The starting design was a 64-residue minibinder made of two helices, a loop and a short terminal strand. In the model, its helices lay against strands and loops of the target, the small subunit of nitrite reductase (NADH) from Actinomycetes, while its own strand paired with a target strand through backbone hydrogen bonds.

Target sequence: MTEWVEVATLQELRRRKRKLVIIGDTRIALFLVDDRVYALADTCVHKQRSLTKGTVLHGRVICPGHQWAFDLESGRADDRDECQPTHDVRIDDSTVYLDPRPHPAPHRALQEARMSKEP

Starting binder sequence: SRELRHQLRILYRYLIRLMRKLRRKGASEAALRQVTREYRQRQRDQREIDADDEKEDDDTDYIQ

Predicted complex (target, then binder):
């Protein structure tokens, strides 16, 4: 059961392609790419730069600071062990909702069973 | 604007790295053209964002 929060319209995202949303203490960057919306924690895990200020290409958002590239679906950093937290997104009737609770580094698990967050 | 130039510079640098990687891995010409097409679209997007920002739009929403 997820607490969906209304955060944007598709129309405004088509114009801006990205949007910073702050829910309580949580900063979340939204990205619209090819009619799909992705949500990642806005504060880069490396040097705490804003991912909303970055750029997007090839399924990655590139951090403006030291240009680490994070997979928009998984949050995984290219060539690093670090993972940017991601958030579930749902679109209903051109309105964008997100779950303000981040996924724990879950997207490695899609390929290698994340339960083996081995110890 | 300075923000636009910065964003386009980051985008270009990443494109160059990406194209090198894709060629090294043997990407097809079609795949390379698709990446280039995406790059041009990202440039257009950024210019549109910059033009709209001259109206002082607030792109941050505070919720709850």
């Amino acid at each position: 059961m997820t607490e969906w929060v209304e955060v944007a319209t598709l129309q405004e995202l088509r114009r801006r392609k990205r949007k910073l949303v702050i829910i309580g203490d949580t900063r979340i960057a939204l990205f619209l790419v090819d009619d799909r919306v992705y949500a990642l924690a806005d504060t880069c895990v490396h040097k705490q730069r804003s991912l909303t200020k970055g750029t997007v290409l090839h399924g990655r958002v590139i951090c403006p600071g030291h240009q680490w590239a994070f997979d928009l679906e998984s949050g995984r950093a290219d060539d690093r062990d670090e993972c940017q937290p991601t958030h579930d997104v749902r679109i209903d009737d051109s309105t964008v909702y997100l779950d303000p609770r981040p996924h724990p580094a879950p997207h490695r698990a899609l390929q290698e069973a994340r339960m083996s967050k081995e110890p | 604007s300075r923000e636009l130039r910065h964003q386009l510079r980051i985008l270009y640098r990443y494109l160059i790295r990406l194209m090198r990687k894709l060629r090294r891995k043997g990407a097809s010409e079609a795949a390379l053209r698709q990446v280039t097409r995406e790059y041009r679209q990202r440039q257009r997007d950024q210019r549109e964002i910059d033009a709209d920002d001259e109206k002082e739009d607030d792109d941050t929403d505070y919720i709850q």

None of these binders was made or assayed; all structures and outcomes were computed. Each design was built on the best one so far, called the baseline, and compared with it.

## Design 1: E38D

Binder E38, in the second helix, rested against target L57 and hydrogen-bonded to the backbone of target H58. Relative to the baseline, E38D gave a far poorer predicted binder. The model could no longer place it reliably on the target. Aspartate keeps the charge but is one methylene shorter, which suggested that charge alone was insufficient here.

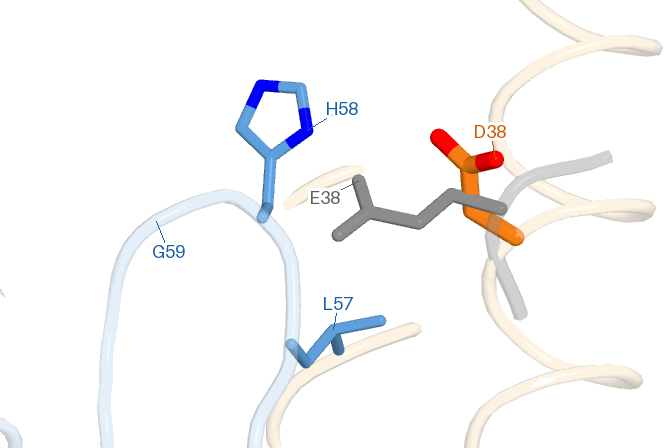
The E38D change beside target L57, H58 and G59, with the old side chain gray, the new one orange and target residues blue. In every panel, a dashed line is a polar contact in that particular model; the text follows the consensus of the predictions, so the two can differ.

## Design 2: L22Y

Binder L22, in the first helix, only grazed target H58. Predicted binding of the L22Y variant was impaired. The tyrosine found no lasting partner, and the binder shifted, gaining some contacts but losing those of its L11 with target T55 and its L15 with target L57. The larger ring may have been hard to accommodate in the original arrangement.

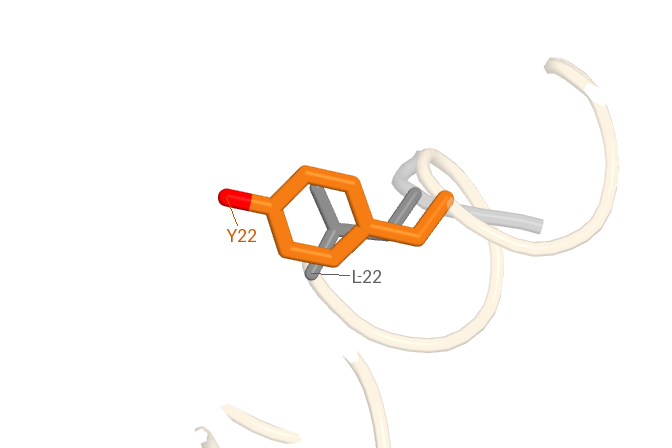
The L22Y change, with the earlier binder overlaid on the new pose and no target residue near enough to show.

## Design 3: D45Y

Binder D45, in the second helix, made a glancing contact with target K17. For the binder carrying D45Y, modelled association was strongly disfavored relative to the baseline. No dependable pose emerged. A bulky aromatic group may have crowded the target, and any attraction between aspartate and the lysine would have been lost.

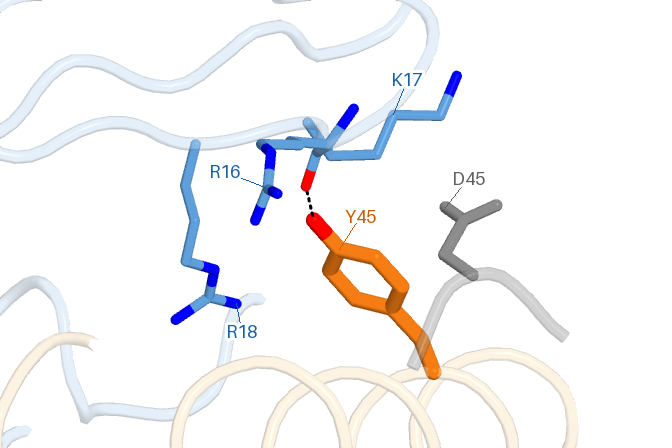
The D45Y change near target R16, K17 and R18.

## Design 4: D61E

In the binder's strand, D61 formed a salt bridge with target K19 and backbone hydrogen bonds with target L20 and I22, but sat near the like charge of target E12. D61E made the design a better predicted binder than the baseline. Glutamate kept those bonds, and the close approach to E12 disappeared. Its extra length probably let the carboxylate reach the lysine with less repulsion. This design became the baseline.

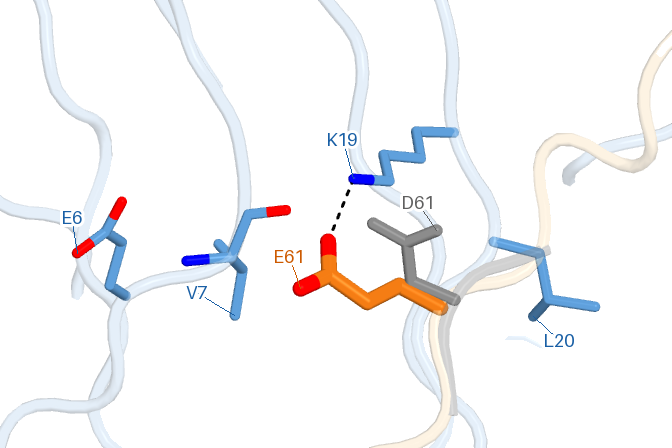
The D61E change among target E6, V7, K19 and L20.

## Design 5: Q46L

Binder Q46, in the second helix, brushed target R18, G54 and T55. In computed binding, the Q46L variant was improved, and the change was carried forward. Leucine touched R18 and T55 only lightly, while binder I63 lost contact with target I23, so the contacts did not explain the gain. Leucine's preference for helices may have contributed.

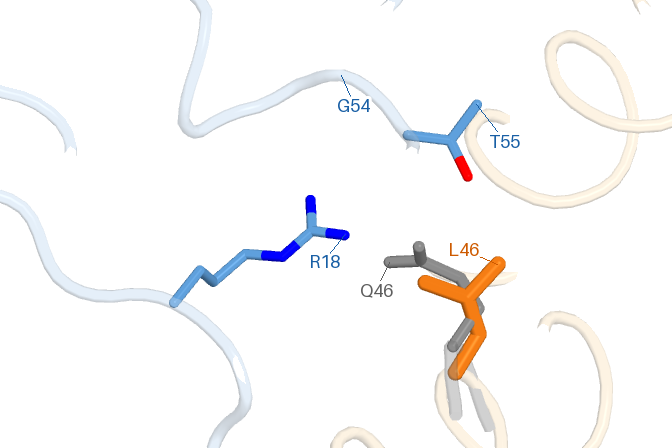
The Q46L change beside target R18, G54 and T55.

## Design 6: Y12R, D52L and D59N

Binder Y12 in the first helix and D59 in the loop had no stable target contacts, whereas D52 in the second helix formed a salt bridge with target R15. With Y12R, D52L and D59N together, predicted association was favored over the baseline, and all three were kept.

R12 remained unengaged, and L52 lay against target R15 and R16. N59 met target R16 and K19, hydrogen-bonded to the backbone of target R18, and paired its own backbone with that of target L20. Binder I63 also regained target I23. Better anchoring of the loop was a plausible cause, although no single change could be given the credit.

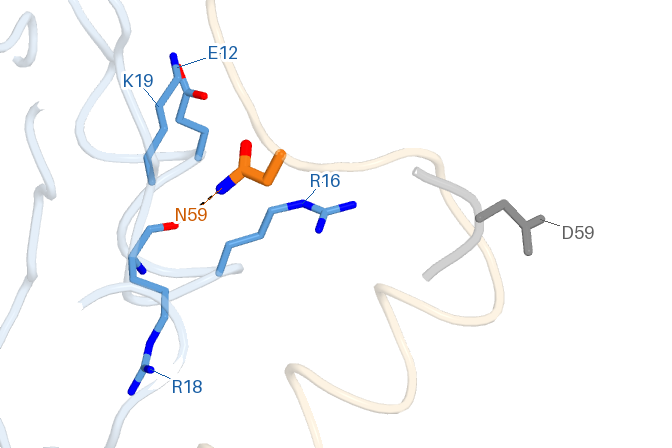
The D59N change near target E12, R16, R18 and K19, with the earlier binder overlaid on the new pose.

## Design 7: L18Q

Binder L18, in the first helix, was seated against target L57 and H58. Compared with the baseline, L18Q produced a much poorer binder in the prediction. Glutamine held no consistent contact, and the binder moved, rearranging contacts along the helix and breaking the salt bridge from its E3 to target K53. A polar amide was probably a poor substitute for hydrocarbon beside the target's leucine.

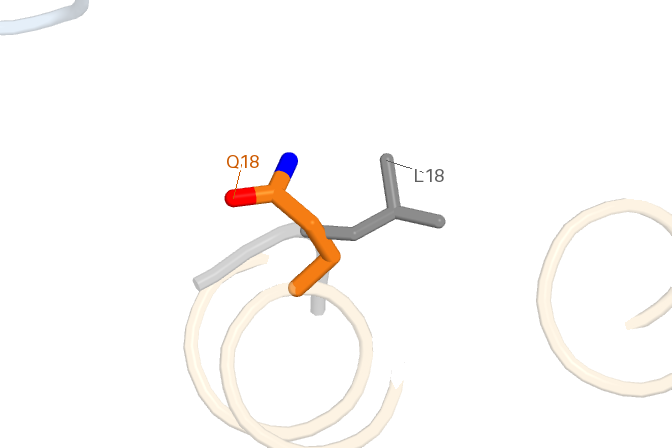
The L18Q change, with the earlier binder overlaid on the new pose and no target residue within drawing range.

## Design 8: I49V

Binder I49, in the second helix, lay against target R16, K17 and R18. Predicted binding of the I49V variant was essentially unchanged, and the baseline stood. Valine, one carbon smaller, retained only R16. Some contacts lapsed elsewhere, while binder Q7 gained a hydrogen bond to the backbone of target G54. The full reach of isoleucine appeared to be dispensable.

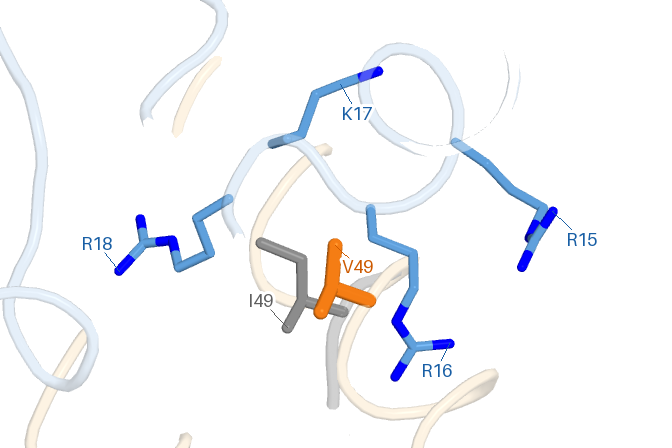
The I49V change beside target R15, R16, K17 and R18.

## Design 9: L11A, L18H and D45W

Binder L11 touched target T55 and L57, binder L18 touched target L57 and H58, and binder D45 now leaned on target K17. For the binder carrying L11A, L18H and D45W, computed association was heavily disfavored. Its position on the target became uncertain. Alanine removed nonpolar bulk from the first helix, histidine added polarity to it, and tryptophan put a large ring where tyrosine had fared badly. Any or all could have been responsible.

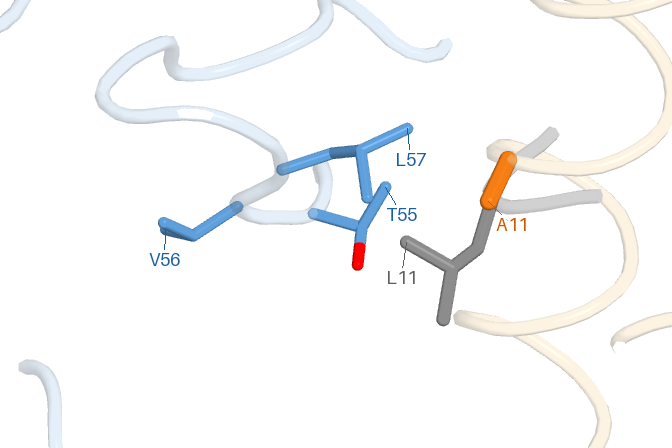
The L11A change facing target T55, V56 and L57.

## Design 10: D45E, D57Y and I63M

Binder D45 contacted target K17, and D57 in the binder's loop skimmed target R16. In the strand, binder I63 nestled among target V5, V7, V21 and I23, with backbone bonds to target I22 and G24. Together, D45E, D57Y and I63M gave a predicted binder about equivalent to the baseline, and they were not retained.

E45 still touched target K17, but neither Y57 nor M63 held a steady contact, and a few neighboring contacts were lost too. The contacts did not explain why the design held its ground.

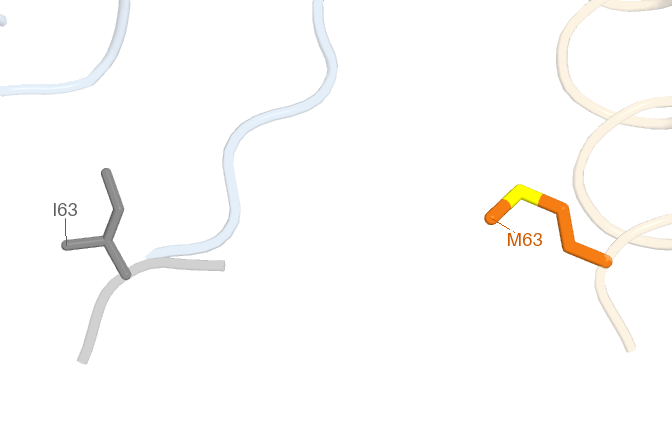
The I63M change, with the earlier binder overlaid on the new pose and no target residue close enough to appear.

## Design 11: E38Q

Binder E38 still touched target L57 and bonded to the backbone of target H58. Modelled binding of the E38Q variant was severely impaired, and no reliable complex was obtained. Glutamine has nearly the shape of glutamate but is neutral and a weaker hydrogen-bond acceptor. Taken with E38D, this suggested that the site needed both the carboxylate and the length to position it.

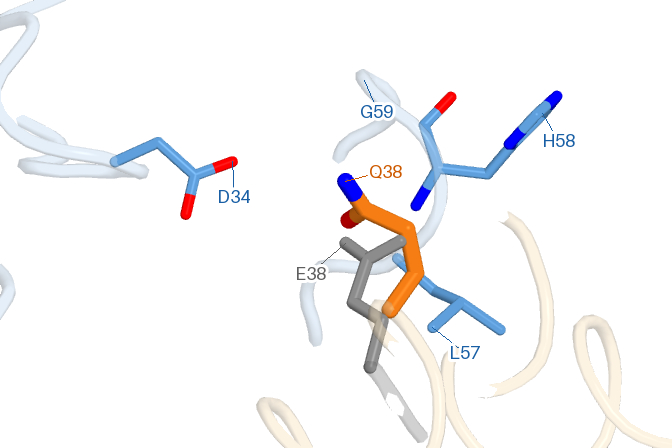
The E38Q change near target D34, L57, H58 and G59, with the variant overlaid on the earlier pose.

## Design 12: E38R

E38R reversed the charge of the same binder glutamate, next to target L57 and H58. Predicted association was strongly disfavored relative to the baseline. Arginine lay against H58 but reproduced neither the hydrogen bond to its backbone nor the contact with L57, and polar contacts at the start of the binder's first helix were reshuffled. As a hydrogen-bond donor, the arginine side chain presumably could not stand in for an acceptor.

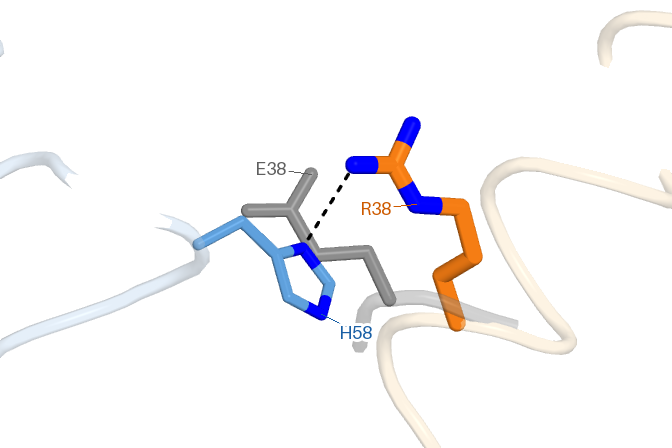
The E38R change beside target H58, with the earlier binder overlaid on the new pose.

## Design 13: E38F

E38F put an aromatic ring in place of the binder glutamate that engaged target L57 and the H58 backbone. The change made the design a far poorer predicted binder than the baseline. The model settled on no trustworthy pose. Phenylalanine offers nonpolar surface but no comparable hydrogen bond, consistent with the polar interaction being important here.

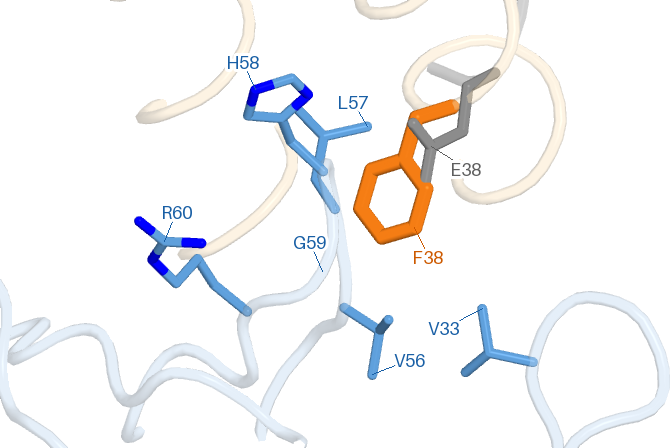
The E38F change near target V33, V56, L57, H58, G59 and R60, with the variant overlaid on the earlier pose.

## Design 14: I10K

Binder I10, in the first helix, fitted among target T55, I62, P64 and Q67. In computed binding, the I10K variant was greatly impaired. Lysine merely grazed T55 and P64, and binder E3, H6 and Q7 lost polar bonds to target K53 and P64. This largely nonpolar site probably disfavored a flexible side chain whose charge is costly to remove from water.

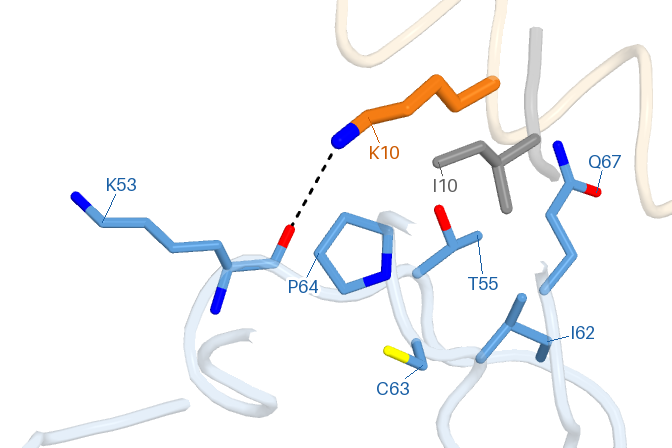
The I10K change among target K53, T55, I62, C63, P64 and Q67.

## Design 15: L18H, R42L and L52E

Binder L18 contacted target L57 and H58, while in the second helix R42 rested on target V56 and L52 on target R15 and R16. With L18H, R42L and L52E, modelled association was sharply disfavored. No credible pose was available to inspect. Losing L18 was a reasonable suspect, given L18Q, but the three effects could not be separated.

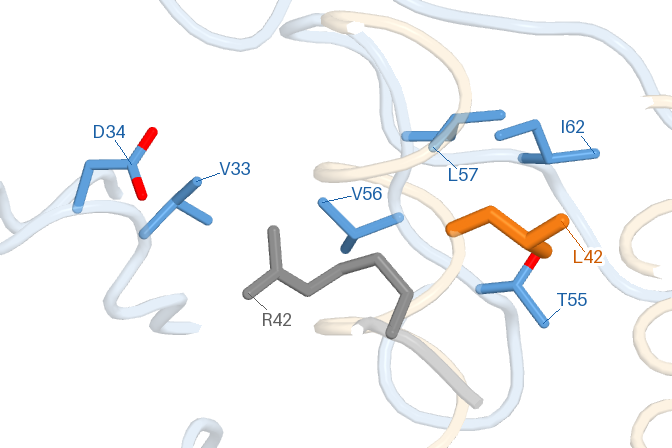
The R42L change near target V33, D34, T55, V56, L57 and I62, with the variant overlaid on the earlier pose.

## Design 16: I63V

The side chain of binder I63 touched target V5, V7, V21 and I23. Relative to the baseline, I63V gave a roughly equivalent predicted binder and was not adopted. Valine kept V5, I23 and the backbone bonds to target I22 and G24. Binder E61 picked up target V7 and V21, while binder R13 lost its hydrogen bond to target Q67. Being β-branched like isoleucine, valine probably suited the strand similarly well.

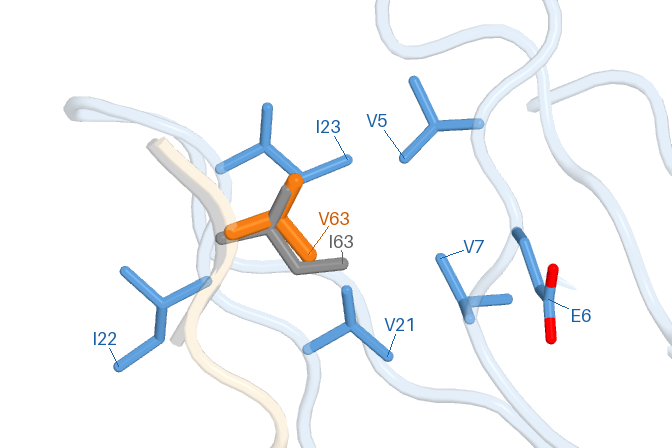
The I63V change among target V5, E6, V7, V21, I22 and I23.

## Design 17: D57G

Binder D57, in the loop, had only marginal contact with target R16. Predicted binding of the D57G variant was improved, and it became the baseline. The glycine backbone hydrogen-bonded to R16, although binder I49 lost its contact with that arginine and binder N59 lost its backbone pairing with target L20. Glycine's conformational freedom may have let the loop turn its backbone toward the target.

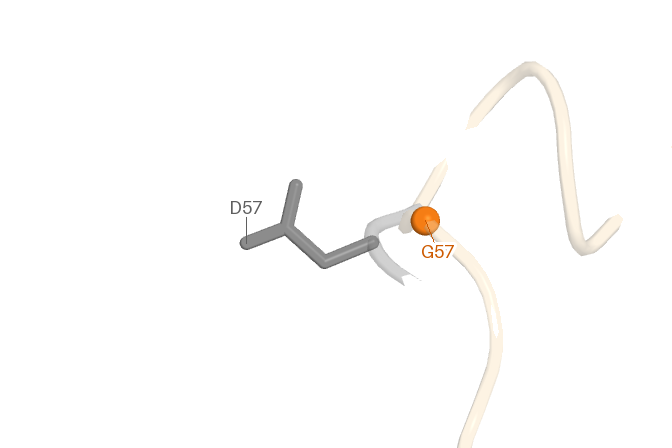
The D57G change, with no target residue near enough to be drawn.

## The best design and the target's preferences

Design 17 was the best overall, with far better predicted binding than the start and a confidently modelled interface. It carried Y12R, Q46L, D52L, D57G, D59N and D61E.

Final binder sequence: SRELRHQLRILRRYLIRLMRKLRRKGASEAALRQVTREYRQRQRDLREIDALDEKEGDNTEYIQ

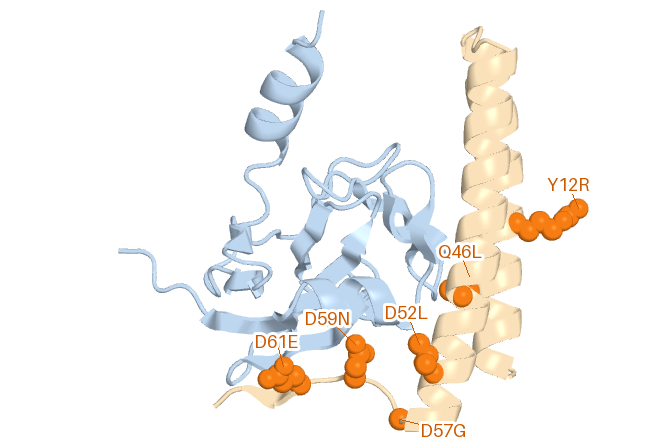
The whole final complex, with the target pale blue, the binder pale orange and side chains that differ from the start as orange spheres.

The predictions favored a largely nonpolar face on the first helix, where binder I10, L11, Y14, L15 and L18 covered the patch around target T55, L57, I62 and P64. Single changes supported the need for hydrocarbon at positions 10 and 18. Beside this patch, binder position 38 called for glutamate bonded to the backbone of target H58; shorter, neutral, positive and aromatic replacements all fared far worse.

Along the target's basic stretch from R15 to K19, the predictions favored binder L46, G57 in the loop, and E61 paired with target K19. Binder L52 and N59 were favored as part of a set with R12. The binder's strand was held by backbone pairing, and isoleucine and valine served about equally at position 63, as they did at position 49 in the second helix.

The changes the predictions argued against were a charge at binder position 10, a polar group at 18, large rings at 22 or 45, and any of the replacements tried for glutamate at 38.